# Interface variants of an antibody Fv against a Bacillales metallophosphoesterase

Target, a metallophosphoesterase from Bacillales (possibly a single domain): MKAKSILSIEDQIVQAKGNVVSDMDGEKVMLNITKGKYYNLGSVGGDIWELLQSPTTIGQVVMKLHEQYDVTEEQCERHVIQFIEKLLKEDLIILNSKEV

Starting Fv: VH: EVQLVQSGAEVKKPGESLKISCKGSGYTFTDFYYGWVRQMPGKGLEWMGDIDSPFLITNYSEKFKVQVTISADKSISTAYLQWSSLKASDTAMYYCARTGDDGSGAYAYWGQGTLVTVSS VL: DIVMTQTPLSLSVTPGQPASISCRSSQSLFNRYLPTGLHWYLQKPGQSPQLLIYEVSNRFEGVPDRFSGSGSGTDFTLKISRVEAEDVGVYYCMQSFTISPTFGQGTKVEIK

A model of the two together, with the target as the first chain:
């Protein structure tokens, strides 16, 4: 059973500004300039991050990741949502929810 | 039934290595996060770090990030906490915990704890 | 790191009487996108911690309704409407507002 979340596949997200990213052998390491804090996104997190360079729905992120990894769609959606929640906790992305 | 079963108590000397385990059962291991929590004798709870089971992404408390390694083996549904060189100050109870089905970040399920004693 | 401060650190209660435990965070736990990540645990003597309340006010499954949580911002409260012998132990709040959760120092509840 999927974990419950306030996020939906229709929610639109995009990178917030103020982050500097380095690619280290397919894994991304990011510095948030304002906080002075480093984030190791890894390879999967780095792939998600790249997709967020332009406004993108959570559903589009799930679809792209599911094409790349041998996981079920349900597992992919769950972990994309969990990763997006971590980015929101750190104010690294902007959320624009569709229809209240 | 969701269960987290930890490896047994350990008595070690300073400088020795140690890897303790937390085996999950009764659910799909790769659907959740696993945290490690230290409790020193007579003290409160301290979060040490966690791991994302399907992608094996780790996150550490600043206090613990150079002291321990968190890992998992998905094929046997097991998370690990590991020291390369124990100190007497590592004497504590260590709990593993799993997030809940609600996605809240709360630790809904806990292992029984592993007592680690480090003394000369 | 966010510091979580509990008061009182120790509480002695007559059975059947109410108890109240405060948890204060060093910064607001409000997030414009997410529910407030403030949770309560009970560690009974000799046992592992167990989840009581998640996201401020939601009782975890199997938790009696005499337990309730409330609060916002920096100030949160756990209430036990009528303390029973089985409620003895140490209560901890925990924030998951950031990706590095932290616990309060604990409140020991005893029966007098």
């Amino acid at each position: 059973m999927k974990a419950k979340s306030i996020l939906s596949i229709e929610d639109q997200i995009v990178q917030a500004k103020g982050n500097v990213v380095s690619d280290m052998d397919g894994e991304k390491v990011m510095l948030n300039i304002t906080k002075g804090k480093y984030y190791n996104l890894g390879s999967v997190g780095g792939d998600i991050w790249e997709l967020l360079q332009s406004p993108t729905t959570i559903g589009q992120v799930v679809m792209k990741l599911h094409e790349q990894y041998d996981v079920t769609e349900e597992q992919c959606e769950r972990h994309v949502i969990q990763f997006i929640e971590k980015l929101l906790k750190e104010d690294l992305i902007i959320l624009n929810s569709k229809e209240v | 039934e969701v269960q987290l079963v930890q490896s047994g108590a350990e008595v070690k000397k300073p400088g020795e290595s140690l890897k303790i385990s937390c085996k999950g059962s009764g659910y799909t291991f790769t659907d959740f996060y696993y945290g490690w929590v230290r409790q020193m004798p007579g003290k409160g709870l301290e979060w040490m770090g966690d791991i994302d089971s399907p992608f094996l992404i780790t996150n550490y408390s600043e206090k613990f990030k150079v002291q321990v390694t968190i890992s998992a083996d998905k094929s046997i549904s097991t998370a690990y906490l590991q020291w390369s060189s124990l100190k007497a100050s590592d004497t504590a109870m260590y709990y593993c915990a799993r997030t809940g089905d609600d996605g809240s970040g709360a630790y809904a399920y806990w292992g029984q704890g592993t007592l680690v004693t480090v003394s000369s | 790191d966010i510091v979580m401060t509990q008061t009182p650190l120790s509480l002695s209660v007559t059975p059947g009487q109410p108890a109240s435990i405060s948890c204060r965070s060093s910064q607001s736990l409000f997030n414009r996108y997410l529910p407030t990540g403030l949770h309560w645990y009970l560690q009974k003597p000799g046992q592992s911690p167990q989840l009581l309340i998640y996201e401020v006010s939601n009782r975890f499954e199997g938790v009696p309704d005499r337990f309730s949580g409330s609060g916002s911002g920096t100030d949160f409260t756990l209430k036990i409407s009528r303390v029973e012998a089985e409620d003895v132990g140490v209560y901890y709040c925990m924030q998951s507002f950031t990706i590095s959760p932290t616990f309060g120092q604990g409140t020991k509840v005893e029966i007098k």

All structures and binding effects described here come from computational prediction, not from measurement.

## The heavy-chain loops and CDR-L1

H:I57Y is predicted to leave binding essentially unchanged (H: and L: mark the Fv chains, target residues have no prefix, and each chain is numbered sequentially). In CDR-H2, H:I57 has no stable target contact, whereas the tyrosine rests against V44 and F83, and H:D50 gains a salt bridge to K86. The added contacts bring no clear benefit, so the starting design remains the reference, the best design so far.

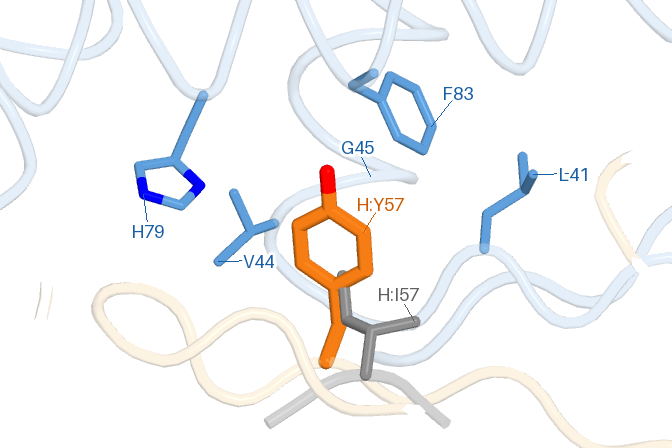
H:I57Y near V44, H79 and F83, with the old side chain in gray, the new one in orange and target residues in blue. In every panel, a dashed line is a polar contact in that particular model; the text follows the consensus of the predictions, so the two can differ.

Modelled engagement of the target wanes with H:D31S and L:T98I together. In the reference, H:D31 of CDR-H1 lies against R78 and shares a backbone hydrogen bond with it, while L:T98 of CDR-L3 only grazes K89 and E90. The variant cannot be placed reliably on the target. Removing an acid beside R78 may be costly, but the two changes are not separated.

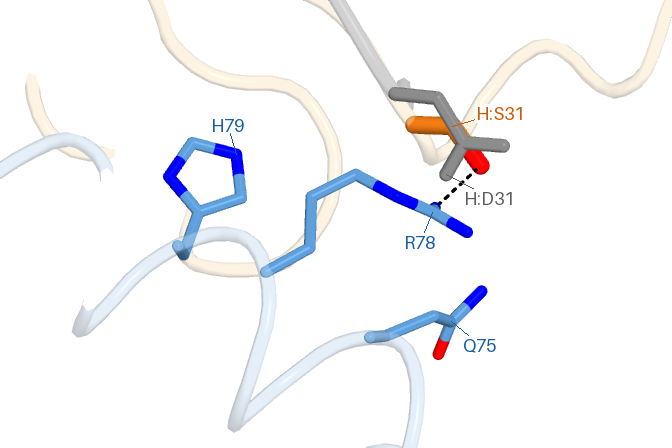
H:D31S with target residues Q75, R78 and H79.

On this prediction, L:N31E would make binding much weaker. L:N31 in CDR-L1 hydrogen-bonds to the L88 backbone, and no dependable binding mode emerges with glutamate. The site plausibly needs a hydrogen-bond donor, which an amide supplies and a carboxylate does not.

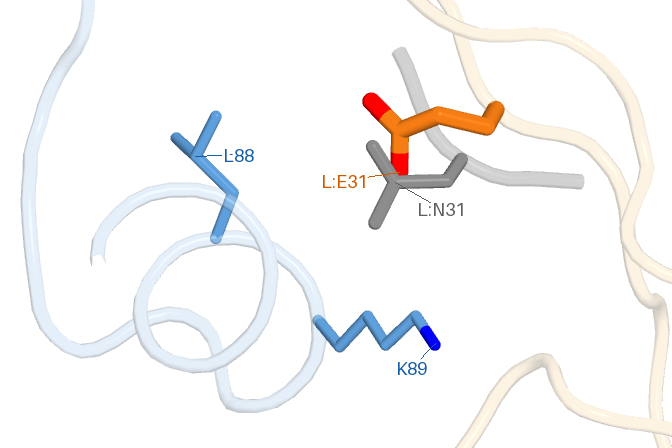
L:N31E, superimposed on the reference pose, beside L88 and K89.

H:T58I with L:N31H is expected to raise affinity. H:I58 in CDR-H2 brushes N40, where threonine had no lasting contact, and L:H31 trades the asparagine's hydrogen bond for light contact with L88 and K89. Elsewhere, H:D50 pairs with K86, H:I57 meets F83 and L:I99 meets Y39, while the H:Y33 hydrogen bond to K86 and the L:Y33 contact with L88 disappear. The gain may reflect this wider resettling and cannot be assigned to either change alone. Both enter the reference.

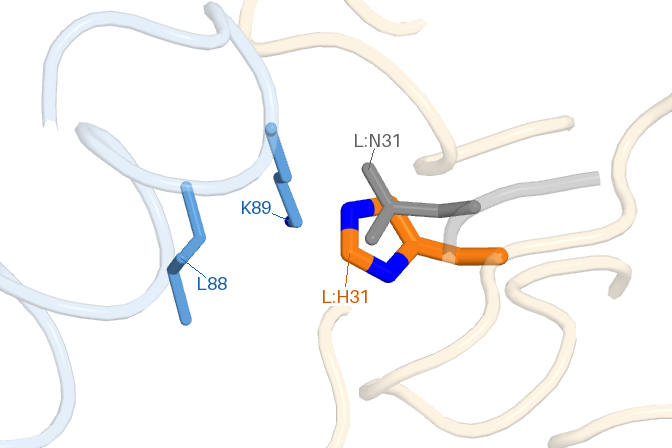
L:N31H beside target residues L88 and K89.

## CDR-H3 and the light-chain loops around K89

For the variant combining H:G103F and L:S96R, computed affinity falls far below the reference. H:G103 in CDR-H3 skims A3 and E85, and L:S96 in CDR-L3 forms a backbone hydrogen bond with K89. The variant's position on the target is uncertain. Crowding by the phenyl ring or repulsion between arginine and the target's lysines could be responsible.

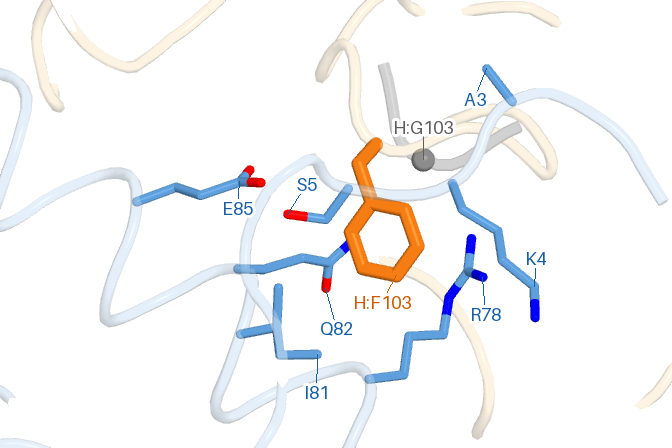
H:G103F among A3, K4, Q82 and E85.

The L:L34D substitution sharply reduces predicted affinity. The CDR-L1 leucine sits against E85 and K89, and the aspartate variant yields no convincing complex. Aspartate probably gives up nonpolar contact with these long side chains while placing a negative charge near E85.

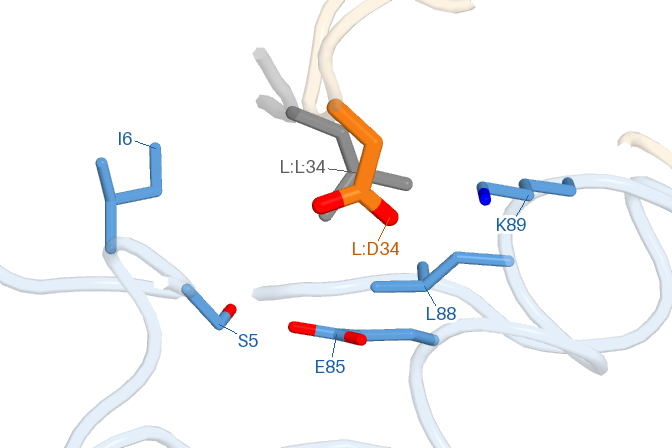
L:L34D with I6, E85, L88 and K89.

L:F97H strengthens modelled binding and is carried forward. Both phenylalanine and histidine at this CDR-L3 position make only marginal contact with K89, so the contacts do not explain the improvement.

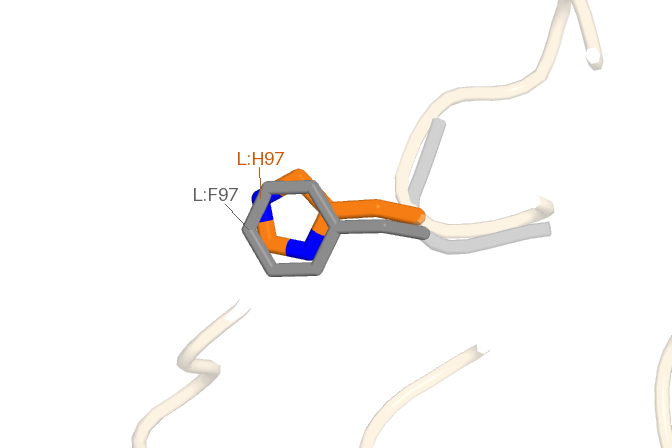
L:F97H, with no target residue near enough to be drawn.

Predicted engagement intensifies with L:S96Y. Tyrosine keeps the backbone hydrogen bond to K89, packs against that lysine and adds a hydrogen bond to K86, although L:Y33 loses its bond to the L95 backbone. The side chain seems well matched to the two lysines, offering a ring for the aliphatic stem of one and a hydroxyl for the amine of the other. This variant becomes the reference.

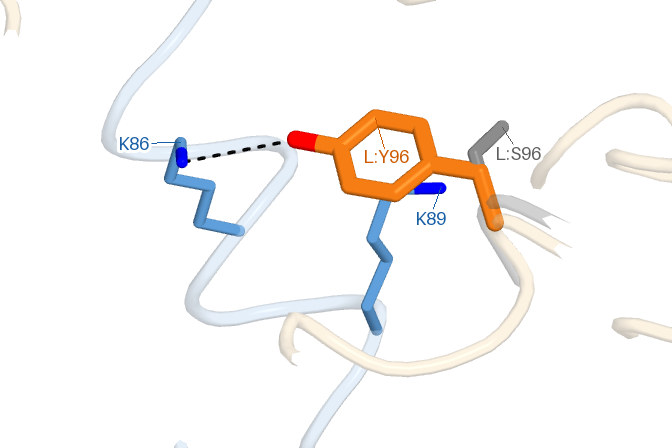
L:S96Y beside K86 and K89.

## CDR-H2 and CDR-L3 along the helical face

H:D52R would make binding far weaker, according to the prediction. H:D52 in CDR-H2 both hydrogen-bonds to H79 and rests against it, and with arginine the Fv has no well-defined placement. A longer side chain of opposite charge probably cannot reproduce this close polar fit.

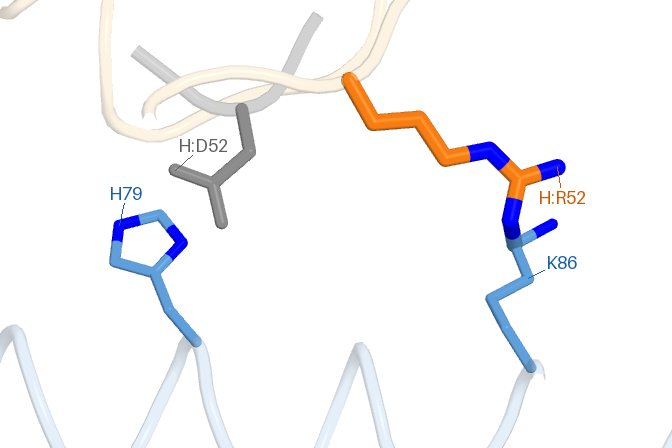
H:D52R with target residues H79 and K86.

L:I99L is expected to lower affinity. In CDR-L3, leucine preserves the packing against K86 and E90 and the backbone hydrogen bond to E90, but not the isoleucine's contacts with Y39 and K89. L:Y96 also loses its hydrogen bond to K86, while L:L34 gains contact with E85. Because the two residues are isomers, side-chain shape appears to matter here beyond hydrophobicity.

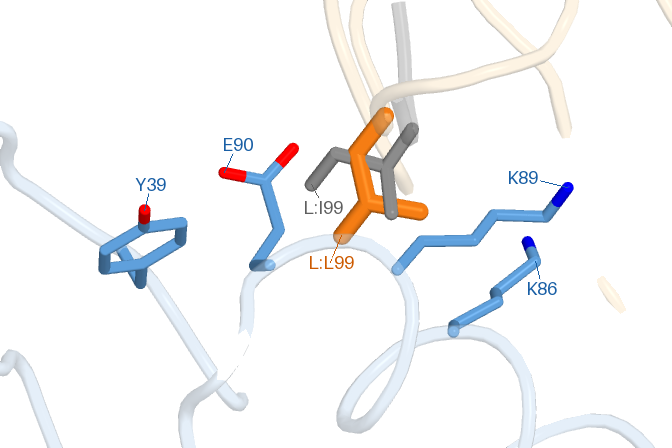
L:I99L among Y39, K86, K89 and E90.

With H:F55I and L:T98N, computed affinity decreases relative to the reference. H:F55 in CDR-H2 fills a largely hydrophobic patch formed by V44, L65, V71, C76 and H79, of which isoleucine reaches only V44 and H79. L:N98, like threonine, stays at the fringe of K89 and E90. H:D31 gains a backbone hydrogen bond to Q82 and L:Y33 regains its contacts with L88 and the L95 backbone, but the H:D52 packing against H79 and the L:Y96 bond to K86 are lost. Poorer filling of the patch is the likelier cause, although this pair does not isolate it.

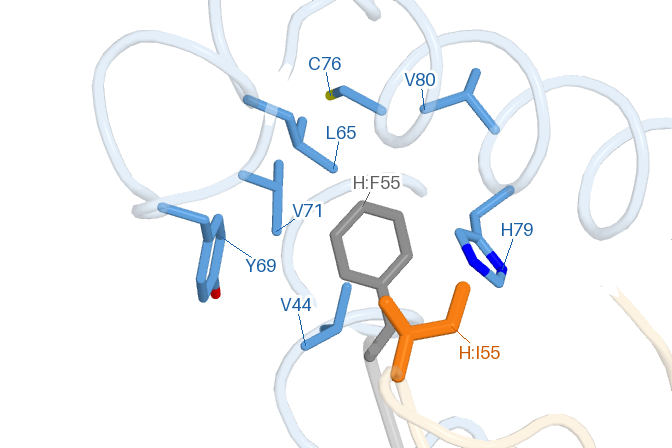
H:F55I with V44, L65, V71, C76 and H79.

The H:P54L substitution enhances predicted affinity and joins the reference. Proline at this CDR-H2 position contacts only H79, whereas leucine also extends to V71 and Q75. The neighbouring H:F55 exchanges V71 and C76 for V80. Together, the two side chains may cover the hydrophobic patch more fully.

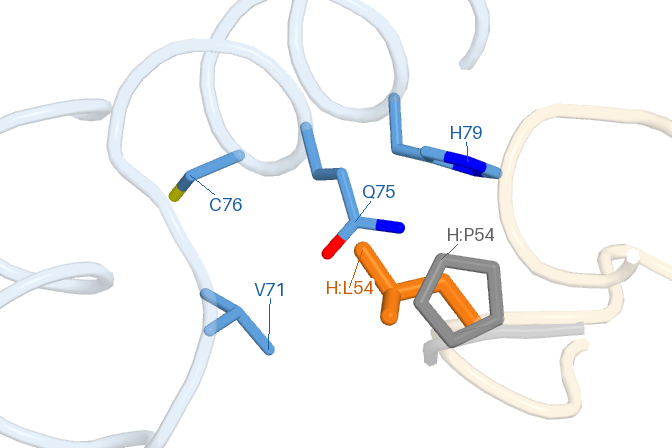
H:P54L near V71, Q75, C76 and H79.

## CDR-H1, CDR-L1 and the light-chain framework

H:F32Y leaves modelled binding about the same. The CDR-H1 phenylalanine leans on R78, while tyrosine makes glancing contacts with M1, R78 and H79. The added hydroxyl apparently offers no net advantage, and H:F32 is retained.

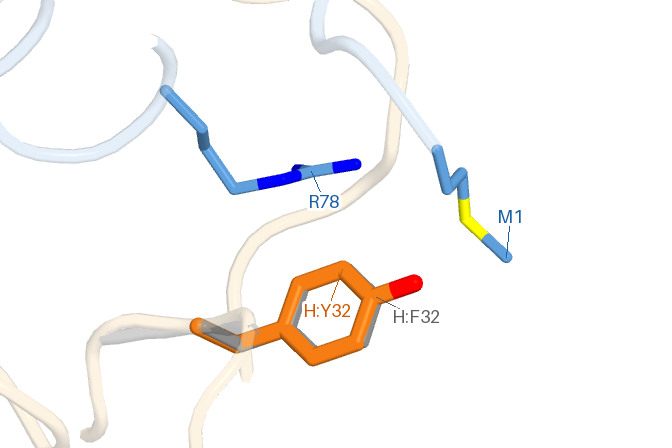
H:F32Y beside M1 and R78.

Predicted engagement persists largely unchanged with L:Y33D. Aspartate still contacts L95 but lacks the tyrosine's hydrogen bond to its backbone. A new hydrogen bond between L:H31 and D91 may compensate within CDR-L1. The reference keeps the tyrosine.

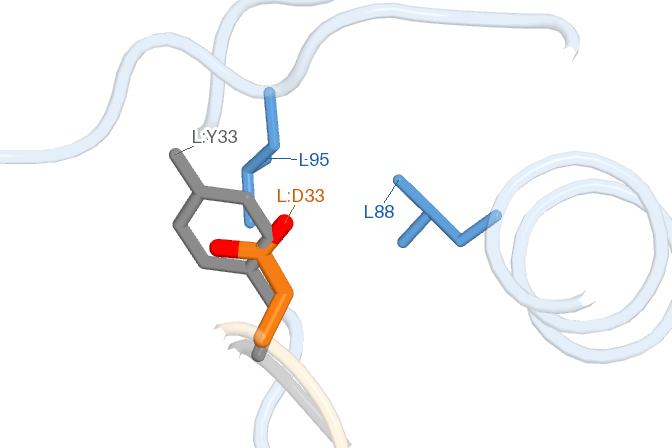
L:Y33D with target residues L88 and L95.

On this prediction, L:Y54R would make little difference to binding. Neither residue at this framework position holds a persistent contact with the target, consistent with the neutral result. The change is not adopted.

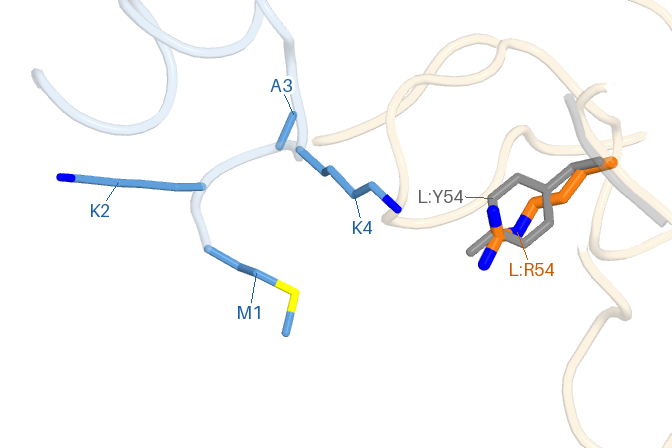
L:Y54R with M1, K2, A3 and K4.

## The lysine pair and the surface around V44

L:Y96R is expected to lower affinity greatly. The backbone hydrogen bond to K89 survives, but the packing against K89 and the hydrogen bond to K86 are gone, and a positive charge now lies close to K86. Repulsion is a likely cause, and it may also have contributed in the earlier variant containing L:S96R.

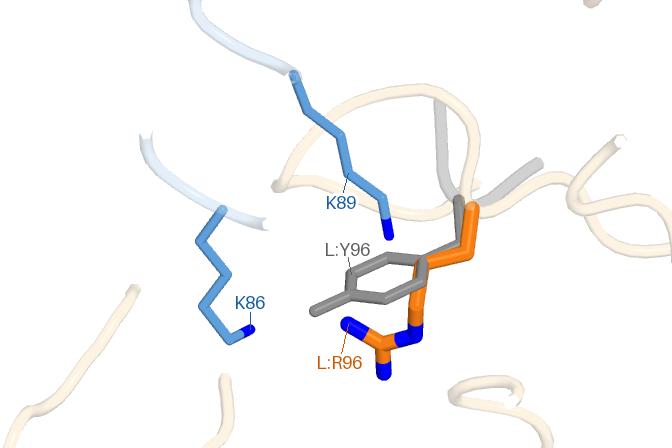
L:Y96R beside K86 and K89.

For H:I57Y combined with H:G105N, modelled affinity drops below the reference. H:Y57 keeps the isoleucine's contact with F83 and adds K86, and H:N105 in CDR-H3 lightly touches E85 and K89, where glycine had no stable partner. Meanwhile, H:F55 loses V80 and L:Y96 no longer packs against K89. The earlier neutrality of H:I57Y points toward H:G105N, but the reference has since changed, so the attribution is tentative.

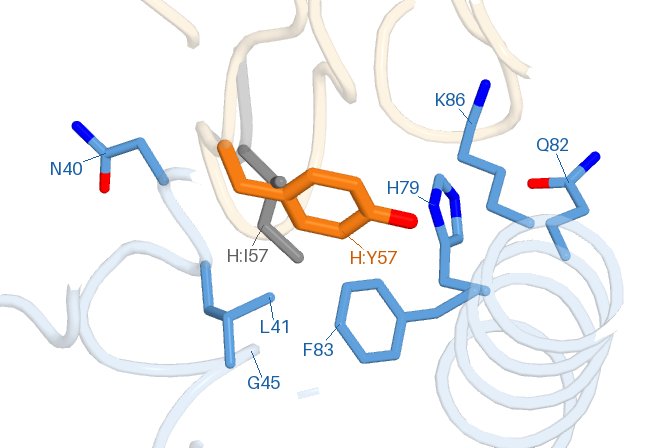
H:I57Y among L41, Q82, F83 and K86.

The H:F55V substitution markedly reduces predicted affinity. Phenylalanine spans V44, L65, H79 and V80, whereas valine reaches only V44, and H:D52 also stops packing against H79. This single change supports the inference from H:F55I that smaller, β-branched residues underfill the patch.

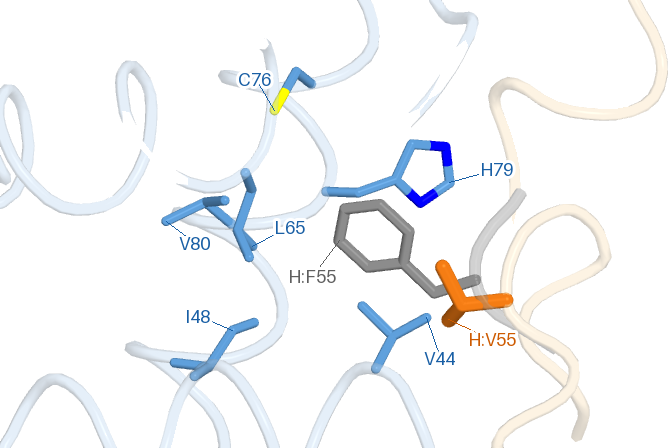
H:F55V with V44, L65, H79 and V80.

## The whole interface

The best design carries H:P54L, H:T58I, L:N31H, L:S96Y and L:F97H. It is predicted to bind far better than the starting Fv, and its interface is modelled with confidence.

Final Fv: VH: EVQLVQSGAEVKKPGESLKISCKGSGYTFTDFYYGWVRQMPGKGLEWMGDIDSLFLIINYSEKFKVQVTISADKSISTAYLQWSSLKASDTAMYYCARTGDDGSGAYAYWGQGTLVTVSS VL: DIVMTQTPLSLSVTPGQPASISCRSSQSLFHRYLPTGLHWYLQKPGQSPQLLIYEVSNRFEGVPDRFSGSGSGTDFTLKISRVEAEDVGVYYCMQYHTISPTFGQGTKVEIK

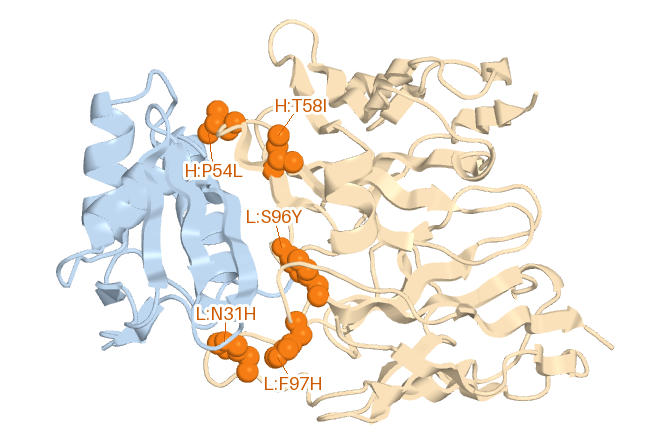
The final complex, with the target in pale blue, the Fv in pale orange and side chains that differ from the start as orange spheres.

The predictions favor a binder that engages two regions of the target. Around V44, L65, V71 and H79, they favor ample nonpolar bulk from CDR-H2, with an aromatic ring at H:55 and leucine at H:54, next to a short aspartate at H:52 that hydrogen-bonds to H79. H:I57 covers F83, and H:T30, H:D31 and H:F32 line Q75, R78 and H79, although their separate contributions are less certain.

Around K86, L88 and K89, the predictions favor tyrosine at L:96, isoleucine at L:99, leucine at L:34 and a hydrogen-bond donor such as histidine at L:31, with H:D50 supplying a countercharge to K86. Histidine is preferred to phenylalanine at L:97 for reasons the contacts do not reveal, and H:I58 is supported only in combination with L:H31. H:32, L:33 and L:54 tolerate the replacements examined.

The predictions disfavor arginine at H:52 or L:96, acidic residues at L:31 or L:34, smaller branched residues at H:55 and leucine at L:99.